How can an antibody grip a surface where acidic and basic side chains lie among hydrophobic ones? Burying a nonpolar group is usually favorable, but burying a charge costs water contacts that a partner must replace. This is the problem posed by a largely helical site on large ribosomal subunit protein uL29.

Target sequence: MKRTDLRELRELSLAALEQRAKETKEELFNLRFSLRTGHLSDFSRVKIVRRTYAQIQTAISEKRLAEARHGAA

Starting antibody Fv: VH: EVQLVESGGGLVQPGGSLRLSCAASGFDLSKERISWVRQAPGKGLEWVASIFDEFITKDYADSVKGRFTISADTSKNTAYLQMNSLRAEDTAVYYCARVDYFPRYIYLWGQGTLVTVSS VL: DIQMTQSPSSLSASVGDRVTITCRASQDIDRLLAWYQQKPGKAPKLLIYSASKLESGVPSRFSGSGSGTDFTLTISSLQPEDFATYYCQQTLIEPLTFGQGTKVEIK

All structures and binding effects here are computed by a model, not measured. Numbering is sequential along each chain. Antibody residues are marked heavy-chain or light-chain, and unmarked residues belong to the target. Each step is compared with the parent sequence, the best design so far.

## Step 1

Problem: What happens when heavy-chain F102L replaces a CDR-H3 ring with a branched side chain?

Solution: Predicted affinity is higher, and the change is kept. Phenylalanine lay against Leu9, Leu12 and Arg20. Leucine gives up Leu12 but adds Thr4, Thr52, Ile56 and a backbone hydrogen bond to Arg20, suggesting a better fit.

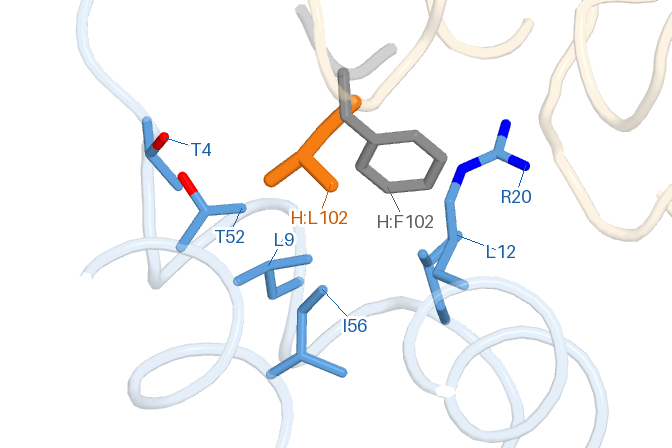
Heavy-chain F102L, with the old side chain gray, the new one orange, and target residues including Leu9, Arg20 and Thr52 blue. The close-ups each come from a single predicted structure, whose polar contacts are dashed; some don't hold up in repeat predictions, and the text doesn't count them.

## Step 2

Problem: How does light-chain D30S, removing a CDR-L1 charge, fare?

Solution: It gives higher predicted affinity and is carried forward. Serine keeps aspartate's hydrogen bond to the Ser13 backbone while losing its other contacts, including Leu12 and Ala16. A neutral group may be cheaper to bury here.

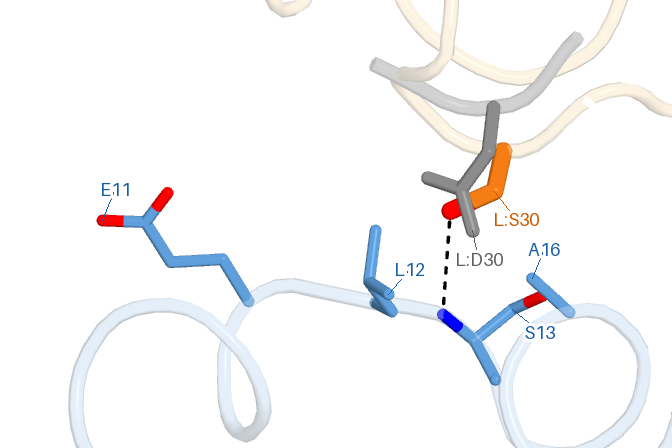
Light-chain D30S beside Leu12, Ser13 and Ala16.

## Step 3

Problem: What follows from combining heavy-chain D100T in CDR-H3 with light-chain S30N?

Solution: Predicted affinity is far lower, so both are dropped. In the parent sequence, the aspartate grazes Lys2 and the serine bonds to the Ser13 backbone. The variant cannot be placed reliably on the target, leaving the cause unresolved.

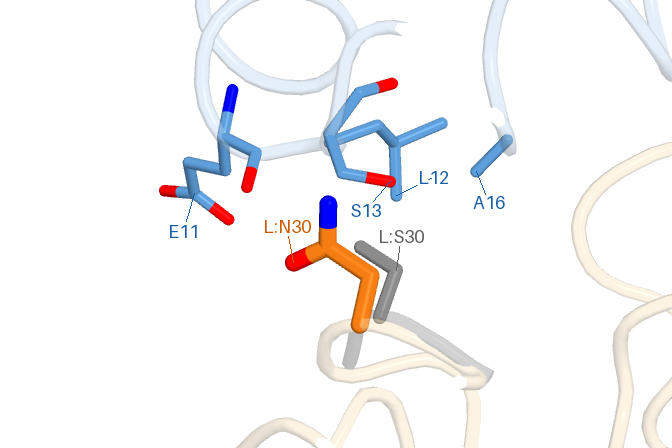
Light-chain S30N, overlaid on the earlier design's pose, near Leu12 and Ser13.

## Step 4

Problem: Does reversing a CDR-H1 charge with heavy-chain K31E matter?

Solution: Predicted affinity is about the same, and lysine stays. Its salt bridge to Asp42 disappears in the variant, where glutamate only brushes Ser44 and Arg45. New CDR-H2 packing against Glu27, His39 and Arg45 may compensate.

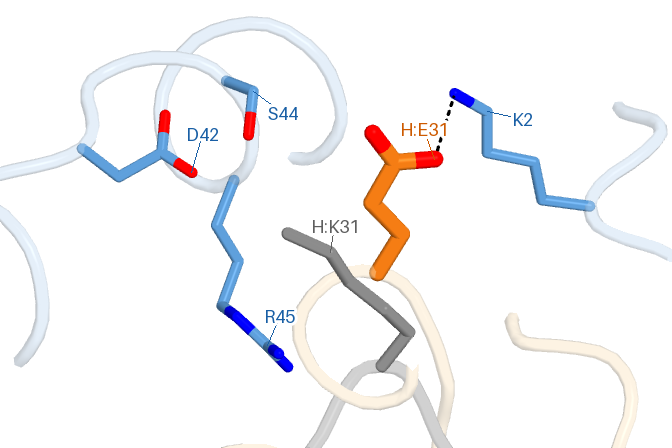
Heavy-chain K31E with Asp42, Ser44 and Arg45.

## Step 5

Problem: How does light-chain R31Y, placing a ring in CDR-L1, compare?

Solution: Predicted affinity is lower, so arginine remains. Both side chains rest against Glu11, but tyrosine lacks the positive charge that plausibly suits this acidic neighbor.

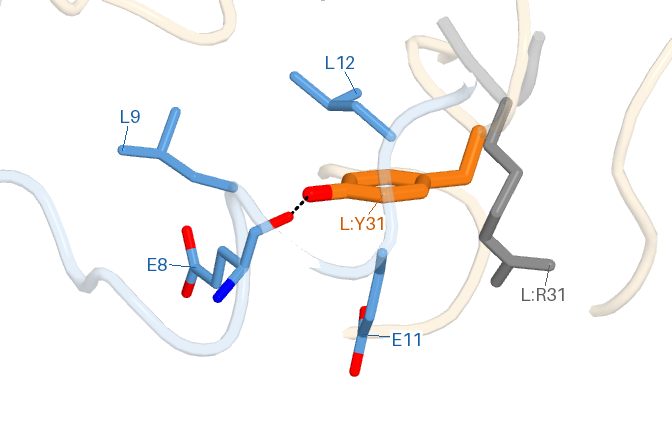
Light-chain R31Y near Glu8, Glu11 and Leu12.

## Step 6

Problem: What does heavy-chain L102Y, introducing a ring with a hydroxyl, do?

Solution: It lowers predicted affinity and is discarded. Tyrosine still touches Thr4 and Thr52 and gains a hydrogen bond to Thr24, but packing replaces the backbone bond to Arg20. As with phenylalanine, a ring seems to fit less well than leucine.

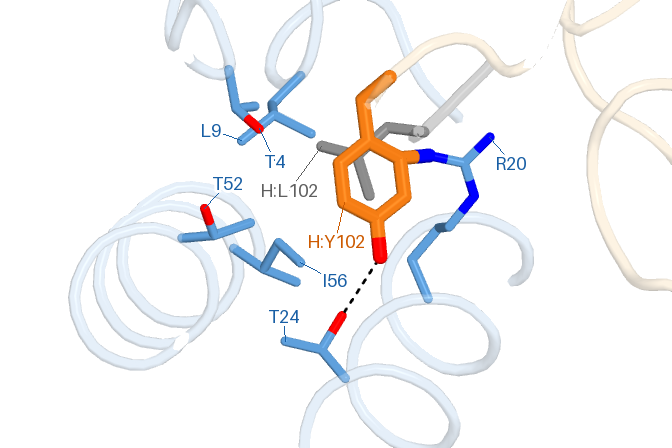
Heavy-chain L102Y among Thr4, Arg20, Thr24 and Thr52.

## Step 7

Problem: What if heavy-chain D100V makes this CDR-H3 position nonpolar?

Solution: The parent sequence stands, because predicted affinity is lower. Valine packs against Lys2, which aspartate hardly reached, but heavy-chain Leu102 loses its backbone bond to Arg20. Branching near the backbone may disturb the loop.

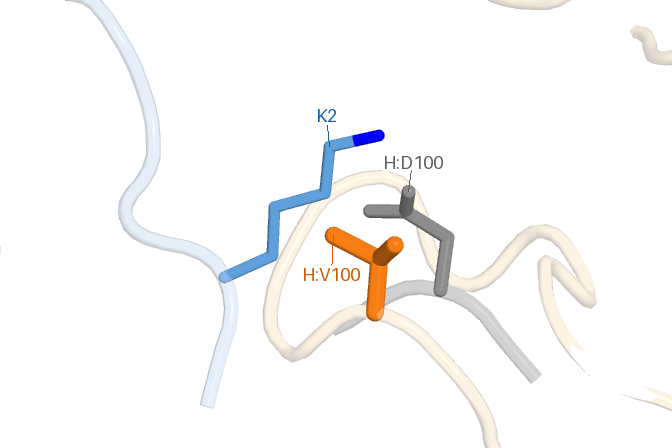
Heavy-chain D100V beside Lys2.

## Step 8

Problem: How does a small polar ring, introduced by light-chain R31H, perform?

Solution: Predicted affinity is lower, and the change is dropped. Histidine keeps the Glu11 contact, bonds to its backbone and reaches Leu12. These gains may be outweighed by the loss of arginine's charge, a broken bond from heavy-chain Tyr105 to Lys2, and light-chain Glu94 approaching Glu23.

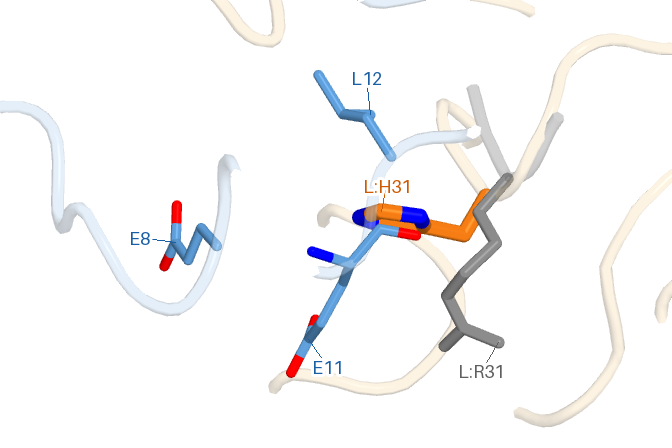
Light-chain R31H with Glu8, Glu11 and Leu12.

## Step 9

Problem: What results from pairing heavy-chain E54D in CDR-H2 with heavy-chain L102Q?

Solution: Far lower predicted affinity rules out the pair. The shortened acid moves from Leu40 and Arg45 to Asn30, Leu31 and Ser34. Glutamine bonds to Thr24 but loses leucine's contacts with Thr4, Arg20 and Thr52. Either change, or both, could be responsible.

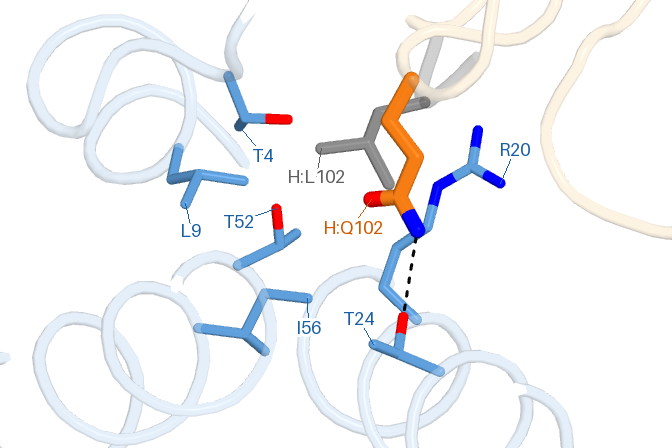
Heavy-chain L102Q near Arg20, Thr24 and Thr52.

## Step 10

Problem: What is the effect of removing a CDR-H3 side chain through heavy-chain R104G?

Solution: Predicted affinity is lower, so arginine stays. It lay against Arg20 and formed a salt bridge with Glu23, whereas glycine makes no lasting contact. Those interactions apparently outweigh repulsion from Arg20, though glycine may also loosen the loop.

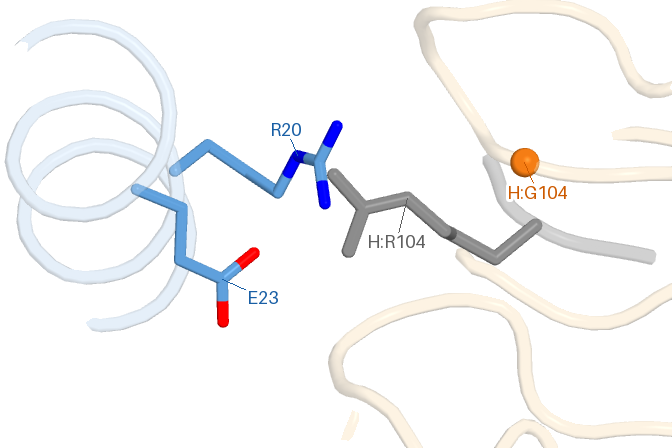
Heavy-chain R104G beside Arg20 and Glu23.

## Step 11

Problem: How does added CDR-L3 bulk from light-chain L92W affect the design?

Solution: The variant has lower predicted affinity and is set aside. Tryptophan retains Ala16 and the backbone bond to Arg20 but trades Gln19 for Ala15. Heavy-chain Lys31 also loses its bridge to Asp42 as heavy-chain Asp28 nears that acid, suggesting a wider disturbance.

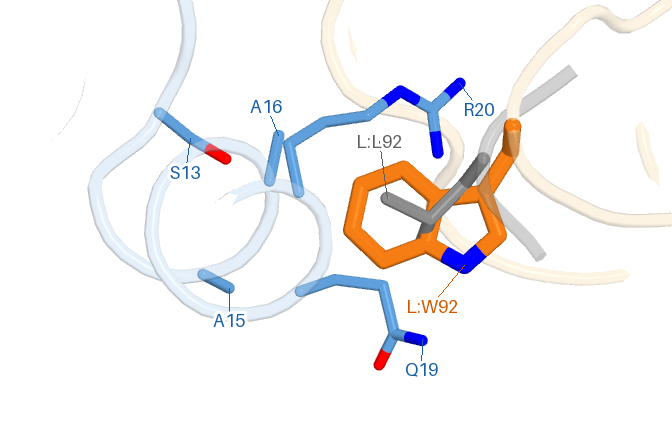
Light-chain L92W with Ala15, Ala16, Gln19 and Arg20.

## Step 12

Problem: What happens when heavy-chain D100N turns the acid into an amide?

Solution: Predicted affinity is essentially unchanged, and the parent sequence is retained. The pose shifts, but asparagine only skims Met1 and Lys2, much as aspartate skimmed Lys2. Given the valine result, shape may matter more here than charge.

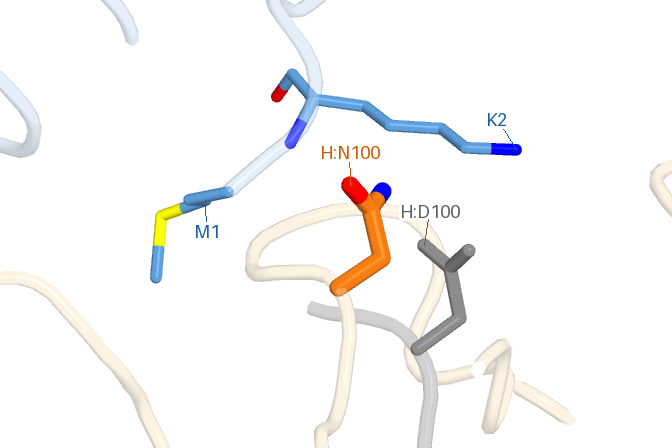
Heavy-chain D100N near Met1 and Lys2.

## Step 13

Problem: How does heavy-chain D53L, exchanging a CDR-H2 acid for a hydrocarbon, fare?

Solution: Predicted affinity is higher, and leucine joins the parent sequence. Aspartate pressed against the like-charged Glu27, whereas leucine lies against Arg45. Heavy-chain Arg104 also gains a salt bridge to Glu27, so improved charge pairing probably contributes.

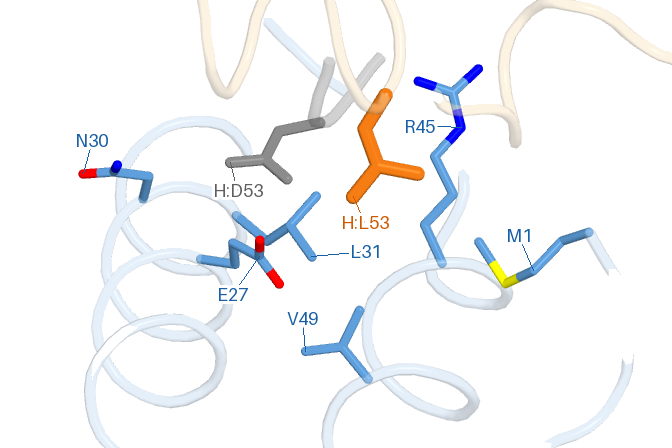
Heavy-chain D53L among Glu27, Leu31 and Arg45.

## Step 14

Problem: What does heavy-chain Y107K, adding a charge to CDR-H3, do?

Solution: It makes predicted affinity far lower and is rejected. Tyrosine rested against Lys2, but lysine finds no stable partner and may be repelled. Heavy-chain Tyr101 and heavy-chain Leu102 also lose packing against Thr52 and Thr4, respectively.

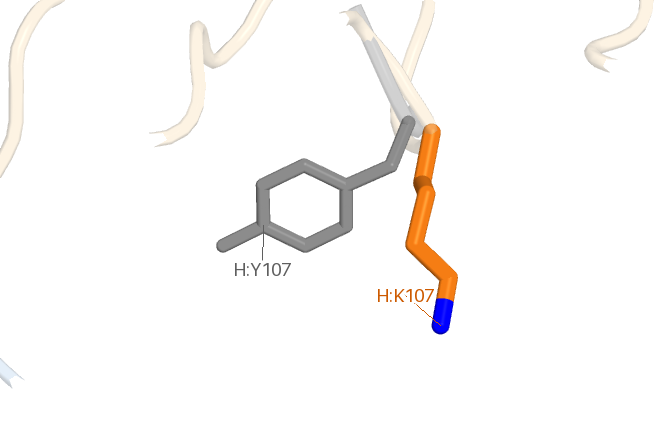
Heavy-chain Y107K, with the old binder overlaid on the new pose and no target residue close enough to draw.

## Step 15

Problem: What comes of combining heavy-chain T57I in CDR-H2 with light-chain R31I?

Solution: Together they give higher predicted affinity, and both are kept. Heavy-chain Ile57 packs against Glu27, which threonine scarcely touched. Light-chain Ile31 gives up arginine's salt bridge to Glu11 but covers Glu11 and Leu12. Added nonpolar contact may explain the gain, though neither change is tested alone.

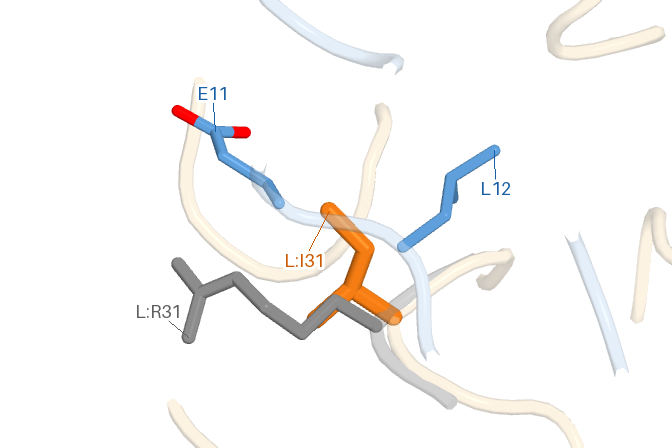
Light-chain R31I beside Glu11 and Leu12.

## Step 16

Problem: How does the design respond to heavy-chain R33Y in CDR-H1?

Solution: Predicted affinity is far lower, so arginine remains. It formed a salt bridge with Glu27, while tyrosine holds no steady contact. Heavy-chain Lys31 loses its bridge to Asp42 too, which may add to the cost.

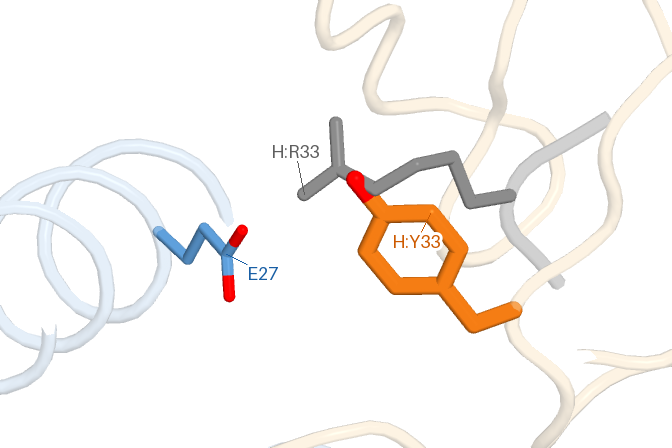
Heavy-chain R33Y near Glu27.

## What the predictions favor

The best design is the one from step 15: VH: EVQLVESGGGLVQPGGSLRLSCAASGFDLSKERISWVRQAPGKGLEWVASIFLEFIIKDYADSVKGRFTISADTSKNTAYLQMNSLRAEDTAVYYCARVDYLPRYIYLWGQGTLVTVSS VL: DIQMTQSPSSLSASVGDRVTITCRASQDISILLAWYQQKPGKAPKLLIYSASKLESGVPSRFSGSGSGTDFTLTISSLQPEDFATYYCQQTLIEPLTFGQGTKVEIK

It carries heavy-chain D53L, T57I and F102L with light-chain D30S and R31I. Its predicted affinity is far higher than the starting design's, and its interface is modelled with moderate confidence.

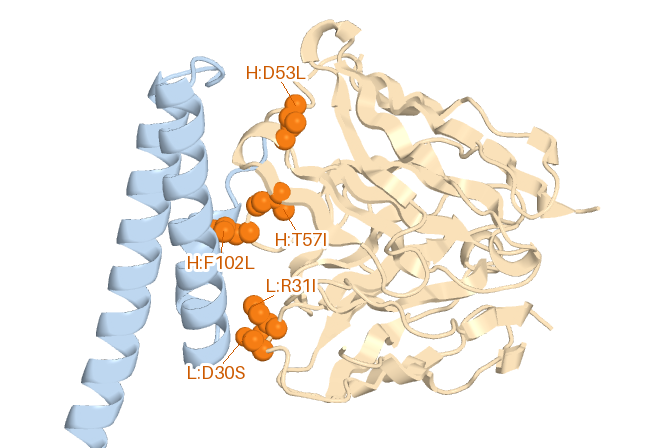
The final complex, with the target pale blue, the binder pale orange and side chains that differ from the start as orange spheres.

The predictions favor positive charge facing Glu23 and Glu27, supplied by heavy-chain Arg33 and heavy-chain Arg104, with heavy-chain Tyr101 also hydrogen bonding to Glu27. They prefer leucine at heavy-chain positions 53 and 102, tyrosine at heavy-chain 107, and a small neutral hydrogen-bonding residue at light-chain 30. Isoleucines at heavy-chain 57 and light-chain 31 are favored as a pair.

They disfavor an acid at heavy-chain 53 beside Glu27, lysine at heavy-chain 107, valine at heavy-chain 100, and the rings tried at heavy-chain 33 and 102 and light-chain 31 and 92. Overall, this target appears to reward aliphatic packing that leaves the salt bridges to Glu23 and Glu27 and the backbone bonds to Arg20 intact.